# Side-chain replacements in an antibody Fv against type II antifreeze protein

The target is the type II antifreeze protein of Agonidae.

Target sequence: HHHHHHALVCPAGWTLHGQRCFYSEATAMTWDLAEANCVNKGGHLASIHSLEEQLYIKDIVAGIVWIGGSACKVAGAWSWTDGTPVDYRTWCPTKPNDILSDCCMQMTAAVDKCWDDLPCPASHASICAKAAI

Starting Fv, numbered sequentially along each chain: VH: QVQLVQSGAEVRKPGASVKVSCKASGDSFSYYLYSWVRQAPGQGLEWMGGIFPIFDTTNYAQAFQGRVTITANESTSTAYMELSSLRSEDTAIYYCARGLGGGYYFAYWGAGTLVTVSS VL: DIQMTQSPSTLSASIGDRVTITCRASEGILFFLAWYQQKPGKAPKLLIYKADELQSGAPSRFSGSGSGTDFTLTISSLQPDDFATYYCQQEYDPPLTFGGGTKLEIK

This is the structural model for those sequences.
Amino acid sequence: HHHHHHALVCPAGWTLHGQRCFYSEATAMTWDLAEANCVNKGGHLASIHSLEEQLYIKDIVAGIVWIGGSACKVAGAWSWTDGTPVDYRTWCPTKPNDILSDCCMQMTAAVDKCWDDLPCPASHASICAKAAI
Amino acid sequence: QVQLVQSGAEVRKPGASVKVSCKASGDSFSYYLYSWVRQAPGQGLEWMGGIFPIFDTTNYAQAFQGRVTITANESTSTAYMELSSLRSEDTAIYYCARGLGGGYYFAYWGAGTLVTVSS
Amino acid sequence: DIQMTQSPSTLSASIGDRVTITCRASEGILFFLAWYQQKPGKAPKLLIYKADELQSGAPSRFSGSGSGTDFTLTISSLQPDDFATYYCQQEYDPPLTFGGGTKLEIK
Repeated sequence: HHHHHHALVCPAGWTLHGQRCFYSEATAMTWDLAEANCVNKGGHLASIHSLEEQLYIKDIVAGIVWIGGSACKVAGAWSWTDGTPVDYRTWCPTKPNDILSDCCMQMTAAVDKCWDDLPCPASHASICAKAAI
Repeated sequence: QVQLVQSGAEVRKPGASVKVSCKASGDSFSYYLYSWVRQAPGQGLEWMGGIFPIFDTTNYAQAFQGRVTITANESTSTAYMELSSLRSEDTAIYYCARGLGGGYYFAYWGAGTLVTVSS
Repeated sequence: DIQMTQSPSTLSASIGDRVTITCRASEGILFFLAWYQQKPGKAPKLLIYKADELQSGAPSRFSGSGSGTDFTLTISSLQPDDFATYYCQQEYDPPLTFGGGTKLEIK
């Protein structure tokens, strides 16, 4: 365990919020490749656990972005790829549709960037997260 | 059709280095993760590391950190793995692999490159 | 590092048998698990990805199940072509790690 005097830091290109670092990946990819990309960078597609965190991420991304939610194993049973609990939700009106083919989660282009479920092969930008050190 | 074509077998003495190539075809090279996996005679599979060429980002297994260098040449669609300070225990078949959607579910494998390290 | 423990290491079975092979992860990996088949002198062949998704071209007698830490590969009715070594692999956190393998032999 490290000494108490060290400020939390993020690698170059990542931005610090709370206890986590975030990386906005502008290159469009399928959800599966986006998750693999984040894993290659030492993280996962971002989970979101509060309105405060939602608003932070909203301010650092542009357009539609993949986030770490998946319901591909059981329709309606959402989980975050980083293994954290699903304890906050901000779905767009009428979402999720609970259609098995639309089992990957994104932040929409709406002003509030509410969430939608989309087909995983669709190509979008993404947001990665990992623990700060 | 995705294909991964690897360079030919190599023989080296202990302490030398070896560089194996993996030329990809069939898809846009730069937009997929490429990994290197080795298999010693009669042994299981061991992931060594990988590269995502469009971002030039690498990730190495700790067991090989400091001895392995993975690179990519986007203009020739070729990934490379160089292993230094070779020992007899490094005798193995070295595979390059690419994921189904470009990630880590390795649907595409090269035929393997045998590297023999003997004194 | 996430360790993958595969059992049994060797399995003897007859054509027509139902075969199960297990894989346990040292930490939770959700559904991020693949199964490979390997025959002597050949590269591994992907059979199952995302714990239970059958790869295109793989025979329907292969199935995968599990999530979290415990995973199973099942062959519903063993065929001559199925005698091979099988590996599980986690793809949740680098370093990516493989199980030790299960060699499936004819009884």

Nothing here is measured at the bench; all structures and effects come from computational prediction.

## CDR-H2 and CDR-L1

The first variant combines heavy-chain F52→N with light-chain F32→A, and is predicted to be strongly deleterious. In the starting complex, heavy-chain F52 in CDR-H2 lies against target M29, L33 and N37, while light-chain F32 in CDR-L1 rests on target T81. The variant cannot be placed reliably on the target, so its contacts are unknown, but a short amide and a methyl group probably cover too little of the surface that the rings occupy. The starting design remains the parent sequence.

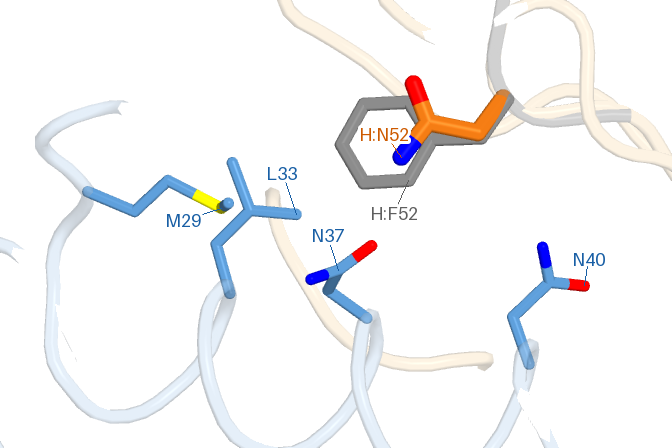
Heavy-chain F52→N laid onto the parent's pose, with the old side chain in gray, the new one in orange and target M29, L33, N37 and N40 in blue. Throughout, dashed lines are the polar contacts of just the one model drawn; the text counts only contacts that most of the models share.

## The CDR3 loops near target V39 and H44

Heavy-chain Y104→F together with light-chain D93→Y is expected to reduce affinity sharply. In the parent sequence, Y104 of CDR-H3 touches target V39 and hydrogen-bonds to target N40, and D93 of CDR-L3 hydrogen-bonds to target H44. One replacement removes a hydroxyl and the other swaps a small acid for a bulky ring. No dependable complex emerges to show which matters, and the pair is dropped.

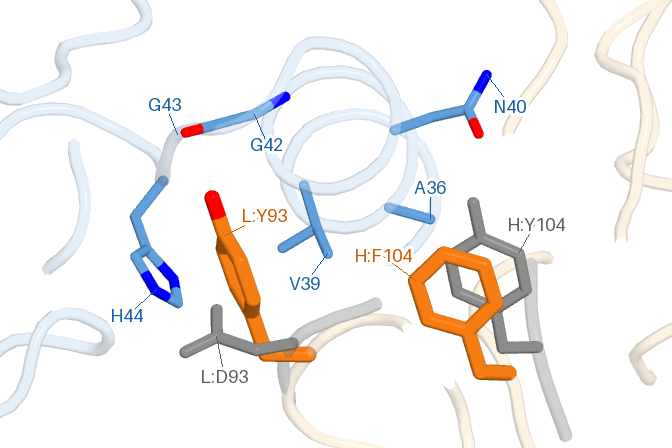
Heavy-chain Y104→F and light-chain D93→Y, with target A36, V39, N40 and H44.

Pairing heavy-chain Y104→F with light-chain Y92→F is predicted to be beneficial. Heavy-chain F104 gives up the hydrogen bond and settles against A36, V39 and N40 on the target helix. Light-chain F92 loses the tyrosine's hydrogen bonds to the backbone of target T81, D82 and G83. It stays against target H44 and now leans on D82 in place of T81, while light-chain L30 gains contact with target G83.

A buried hydroxyl must repay the cost of leaving water, and plain ring packing may be the better bargain at one or both sites. The result also points to light-chain D93→Y as the likelier problem in the previous variant. Both phenylalanines enter the parent sequence.

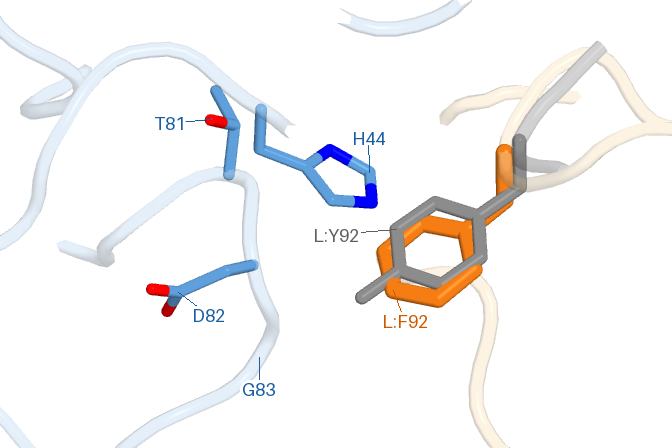
Light-chain Y92→F beside target H44, T81, D82 and G83.

With heavy-chain L100→D and light-chain D93→S, a large reduction in affinity is expected. Light-chain S93 loses the hydrogen bond to target H44 and only grazes target V39. Neither side chain at position 100 of CDR-H3 makes steady contact with the target, yet the heavy-chain contacts shift. Heavy-chain L33 lets go of target A36 and N40, heavy-chain F52 moves onto them and off target M29, and heavy-chain F55 picks up target N37. The new charge may disturb the loops indirectly, though the two replacements cannot be separated. Neither is kept.

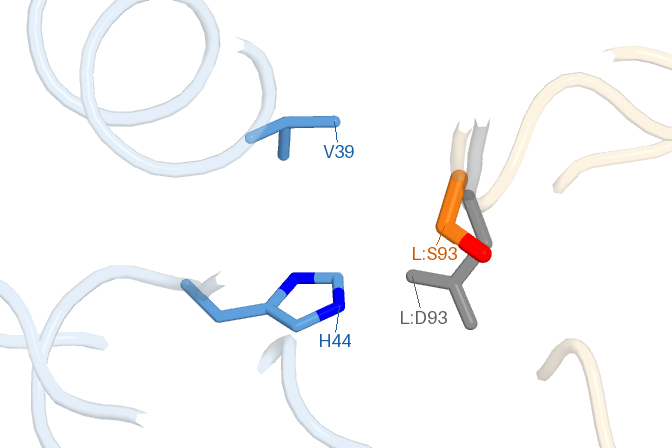
Light-chain D93→S with target V39 and H44.

## The heavy-chain hydrophobic patch and the light-chain salt bridges

Heavy-chain F55→L and N59→L, both in CDR-H2, are predicted to be highly deleterious. The parent's F55 spreads over target E25, T27 and M29, and its N59 hydrogen-bonds to the backbone of target N40. Leucine offers neither a broad flat face nor a polar group, a plausible explanation even though the variant's binding mode is unresolved. The parent sequence stands.

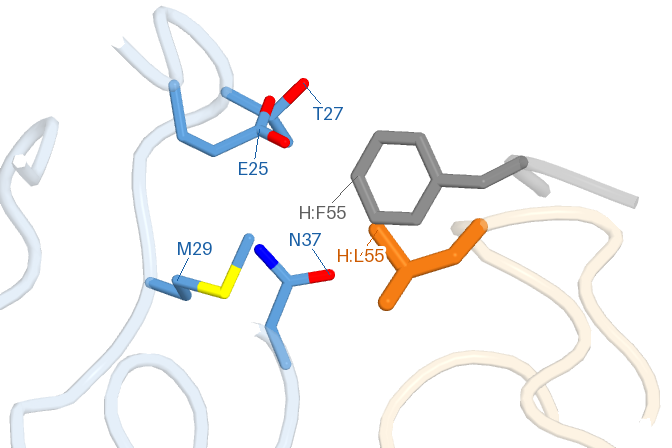
Heavy-chain F55→L alongside target E25, T27, M29 and N37.

Next come heavy-chain L33→F and light-chain D52→G, which are expected to reduce affinity greatly and are not retained. Heavy-chain L33, in CDR-H1, fits against target A36 and N40, while light-chain D52, in CDR-L2, lies against target K73 and forms a salt bridge with it. Without a trustworthy model of the variant, I can only infer that the ring crowds the helix or that the missing charge is costly.

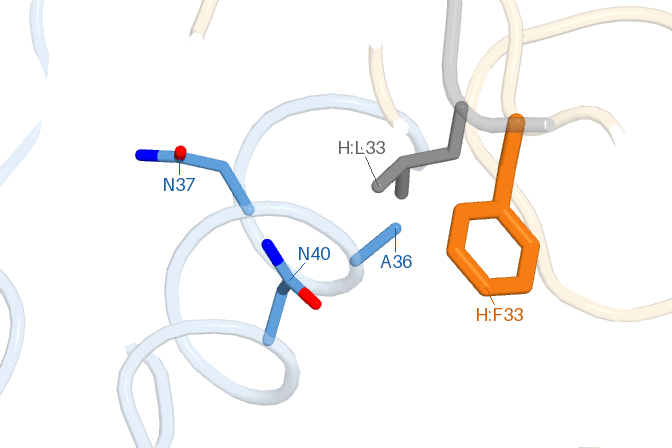
Heavy-chain L33→F with target A36, N37 and N40.

The variant carrying heavy-chain F52→V and light-chain F32→N is predicted to be severely deleterious. In the parent sequence, the heavy-chain ring covers target M29, L33 and N37, and the light-chain ring meets target E35 and T81. Valine is hydrophobic but probably lacks the reach, and asparagine is both smaller and polar. The new contacts cannot be assigned, and both rings stay.

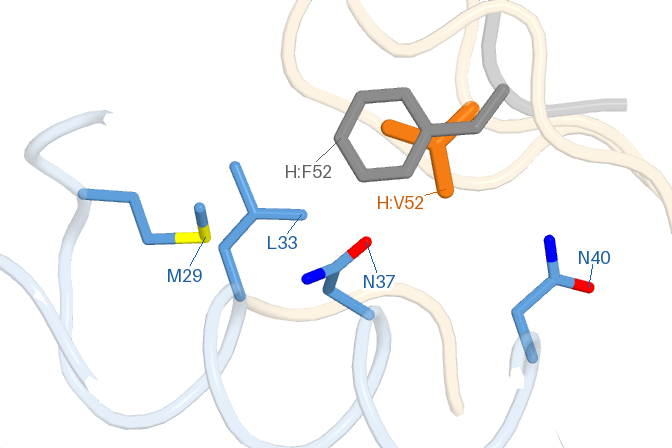
Heavy-chain F52→V near target M29, L33, N37 and N40.

For light-chain K50→G with D52→N, the prediction is a steep reduction in affinity. These CDR-L2 residues complement the target's charges: K50 pairs with target D32 and makes a backbone hydrogen bond with target K73, while D52 pairs with the side chain of that lysine. Neutral replacements cannot form these salt bridges, which may be why no clear binding orientation is found. The parent sequence is unchanged.

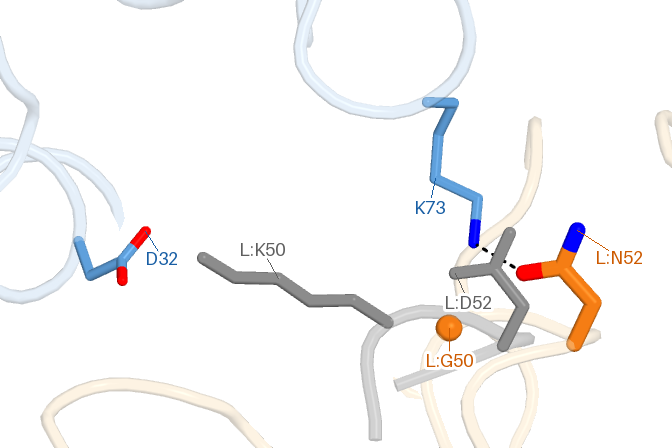
Light-chain K50→G and D52→N with target D32 and K73.

Heavy-chain F52→E plus light-chain K50→W is predicted to be strongly deleterious and is set aside. The variant's placement is uncertain. In the parent's geometry, however, glutamate would bring a charge against the nonpolar target M29 and L33, and tryptophan would deprive target D32 of its positive partner. Either mismatch could be enough.

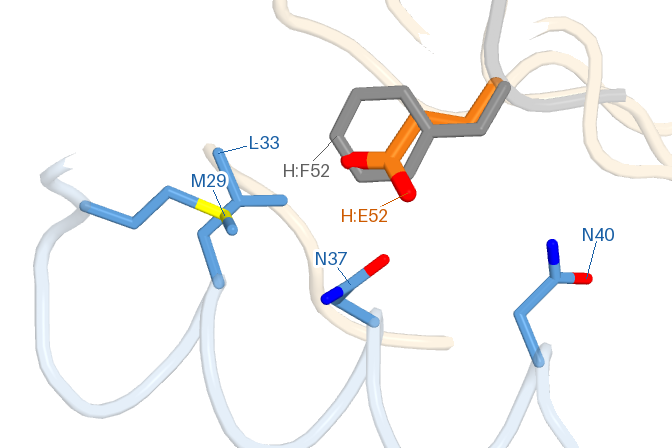
Heavy-chain F52→E laid onto the parent's pose, with target M29, L33, N37 and N40.

Light-chain F31→Y and K50→Q together are expected to reduce affinity by a wide margin. The parent's F31, in CDR-L1, rests against target K73, and tyrosine adds only a hydroxyl. Glutamine keeps much of lysine's length but cannot form the salt bridge to target D32. There is again no reliable complex, and the pair is discarded. Loss of the positive charge is common to all three light-chain K50 variants and makes a reasonable suspect, although each carries a second replacement.

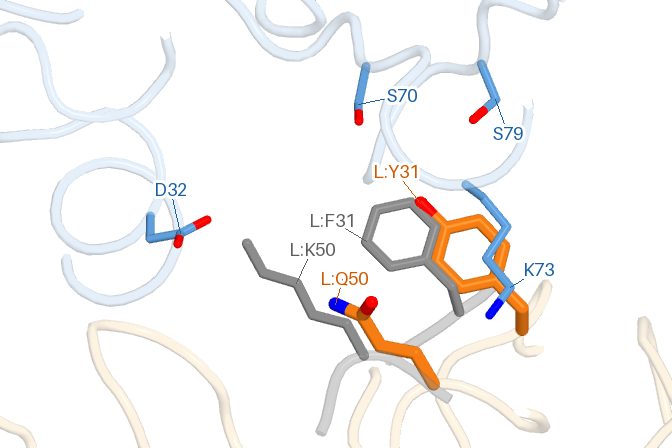
Light-chain F31→Y and K50→Q among target D32, S70, K73 and S79.

## CDR-L3 beside target V39

Light-chain E91→Y combined with D93→G is expected to enhance affinity. The parent's E91 only brushes target V39, and Y91 has no persistent target contact. G93 gives up the hydrogen bond to target H44 and scarcely reaches V39, and light-chain P94 loses its own contact with that valine. Across the interface, heavy-chain T57 gains a backbone hydrogen bond with target N40.

The local contacts do not explain the gain. Removing two acids or reshaping CDR-L3 may let the Fv seat differently, and the hydrogen bond to target H44 appears dispensable in this setting. Both replacements join the parent sequence.

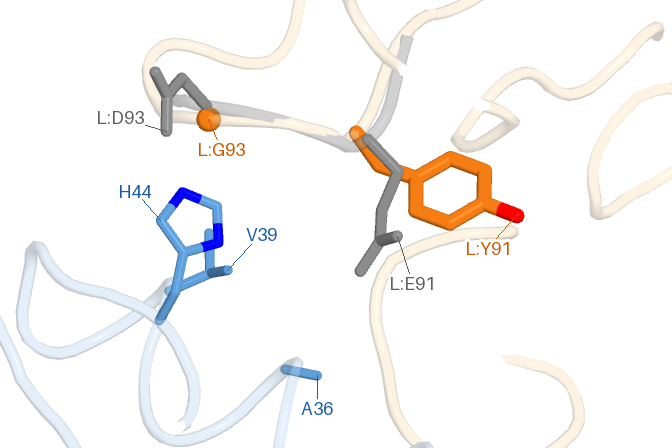
Light-chain E91→Y and D93→G with target A36, V39 and H44.

## Around the target helix and its neighbouring loops

On this background, heavy-chain F55→D with Y105→L is predicted to be highly deleterious. The parent's F55 covers target E25, T27, M29 and N37, whereas Y105 in CDR-H3 makes only glancing contact with target D32. Aspartate would remove the aromatic surface and place an acid near target E25. That seems the likelier cause, but the variant gives no credible complex to check it against, and it is not carried forward.

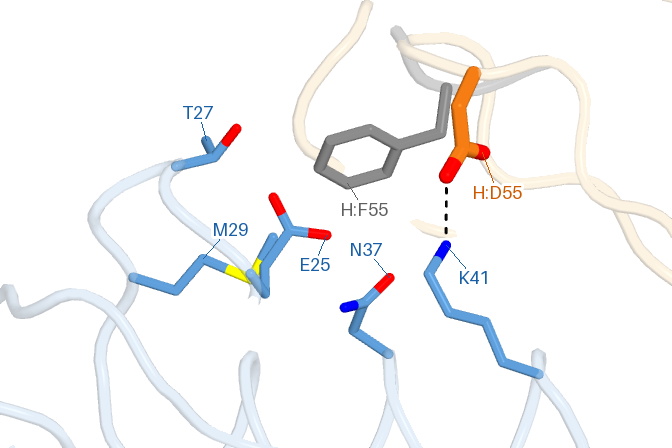
Heavy-chain F55→D with target E25, T27, M29, N37 and K41.

Heavy-chain L33→W and G102→L bring a large expected reduction in affinity. The parent's CDR-H1 leucine meets target A36 and N40, and its G102, in CDR-H3, just reaches the target's own L33. Both replacements add bulk facing the helix. Crowding would also fit the earlier phenylalanine at heavy-chain position 33, though neither variant is modelled well enough to show a clash. The smaller residues stay.

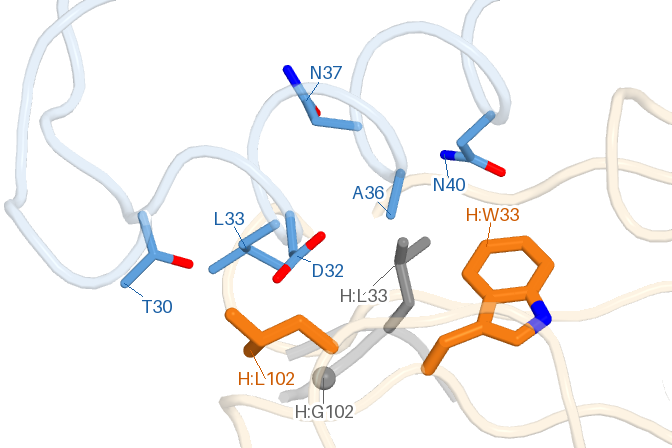
Heavy-chain L33→W and G102→L with target T30, D32, L33, A36, N37 and N40.

A variant with light-chain F32→N and F92→L is predicted to be severely deleterious. In the parent sequence these rings hold adjoining parts of the target's loops, F32 at target T81 and F92 at target H44 and D82. The new contacts are indeterminate, but shrinking both side chains probably leaves this surface poorly covered. Neither replacement is adopted.

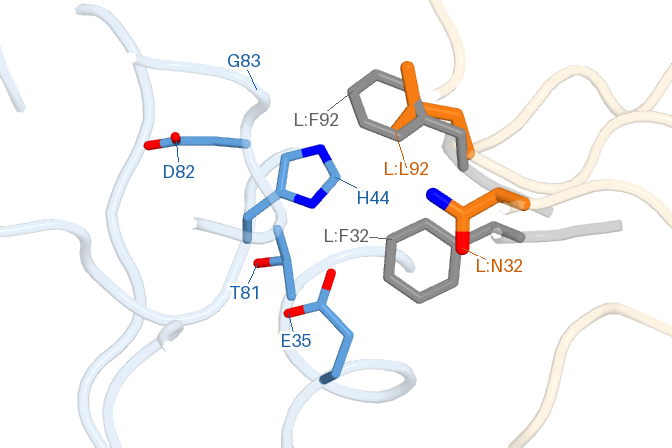
Light-chain F92→L and F32→N with target E35, H44, T81, D82 and G83.

Heavy-chain F55→L and N59→L recur on the current parent sequence, where they are expected to reduce affinity sharply. This time the contacts can be read. Heavy-chain L55 retains target E25 but loses T27, M29 and N37. Heavy-chain L59 touches target N40 without hydrogen-bonding to it, and heavy-chain T57 loses its backbone hydrogen bond to the same residue. Both the packing and the polar anchoring of CDR-H2 appear to suffer, and the pair is dropped.

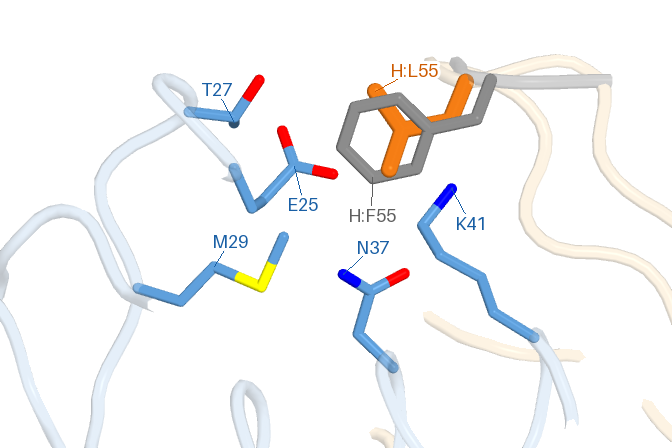
Heavy-chain F55→L beside target E25, T27, M29, N37 and K41.

Combining heavy-chain F52→A with light-chain F92→L is predicted to be strongly deleterious, so the parent sequence is retained. Alanine could hardly span target M29, L33 and N37, and leucine lacks the flat face that the light-chain ring presents to target H44 and D82. As with every other replacement of heavy-chain F52, no well-defined complex results.

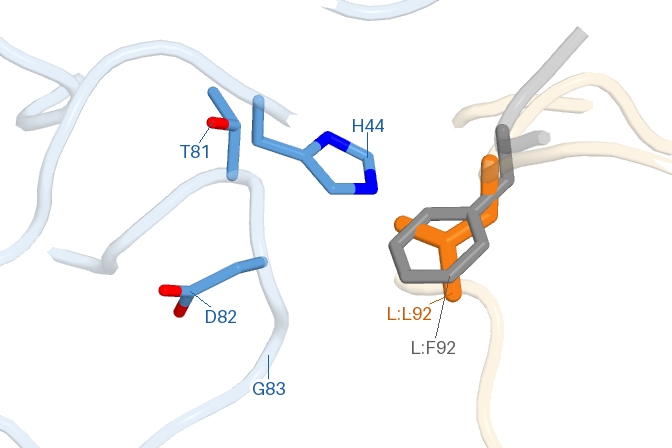
Light-chain F92→L near target H44, T81, D82 and G83.

Heavy-chain T57→I with the reversion F104→Y is expected to reduce affinity greatly. In CDR-H2, I57 keeps the backbone hydrogen bond to target N40 and lies against target N40 and K41, but it cannot make threonine's side-chain hydrogen bond. Heavy-chain Y104 recovers its hydrogen bond to target N40 and stays on V39, at the expense of packing against A36 and N40. Light-chain P94 also returns to target V39. The lost threonine hydroxyl, the restored tyrosine hydroxyl or both may be responsible, and neither replacement is kept.

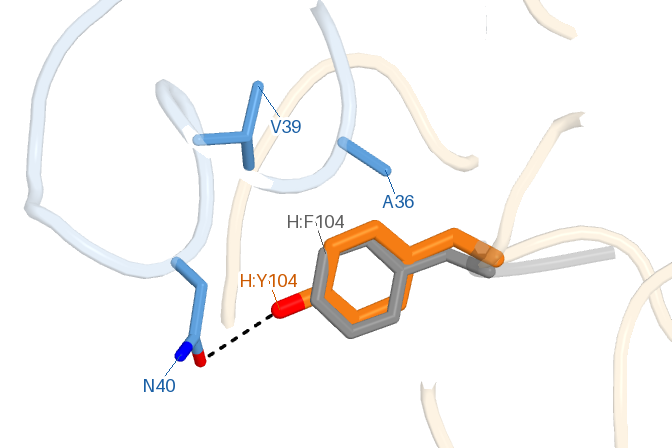
Heavy-chain F104→Y with target A36, V39 and N40.

## The interface as a whole

The best design carries heavy-chain Y104→F and light-chain E91→Y, Y92→F and D93→G. Together they are predicted to be strongly beneficial relative to the start, and the interface is modelled with confidence.

Final Fv: VH: QVQLVQSGAEVRKPGASVKVSCKASGDSFSYYLYSWVRQAPGQGLEWMGGIFPIFDTTNYAQAFQGRVTITANESTSTAYMELSSLRSEDTAIYYCARGLGGGFYFAYWGAGTLVTVSS VL: DIQMTQSPSTLSASIGDRVTITCRASEGILFFLAWYQQKPGKAPKLLIYKADELQSGAPSRFSGSGSGTDFTLTISSLQPDDFATYYCQQYFGPPLTFGGGTKLEIK

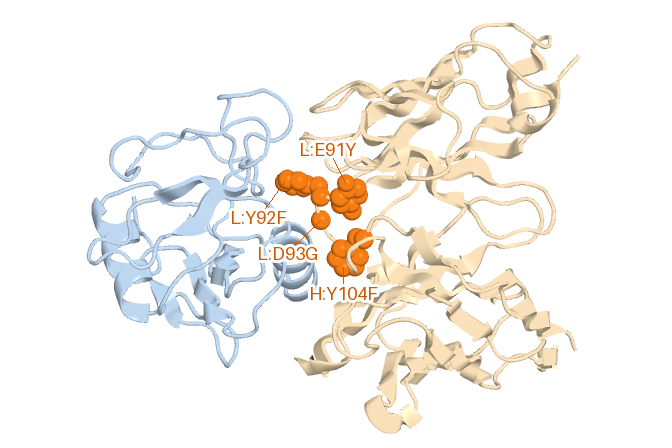
The whole final complex, with the target in pale blue, the Fv in pale orange and the side chains that differ from the start as orange spheres.

Since every variant changes two residues, the preferences at single positions are inferences. On the heavy chain, the predictions favor phenylalanines at 52 and 55 over the patch around target M29, with a moderately sized leucine at 33 and a phenylalanine at 104 against target A36 and N40. They also favor small polar side chains, T57 and N59, hydrogen-bonded to target N40.

On the light chain, they favor complementary charges, with K50 facing target D32, and D52 and E53 facing target K73. Nonpolar side chains cover the target's loops: light-chain L30 and F32 at target T81, F31 at target S70 and K73, and F92 at target H44 and D82. Light-chain Y91 and G93 are favored as a pair despite making little direct contact.

The predictions argue against shrinking or charging the contacting phenylalanines, adding bulk against the helix, and neutralizing the CDR-L2 salt bridges. They do not favor keeping every hydrogen bond, since both beneficial variants give up some made by the CDR3 loops while preserving those from CDR-H2 to target N40.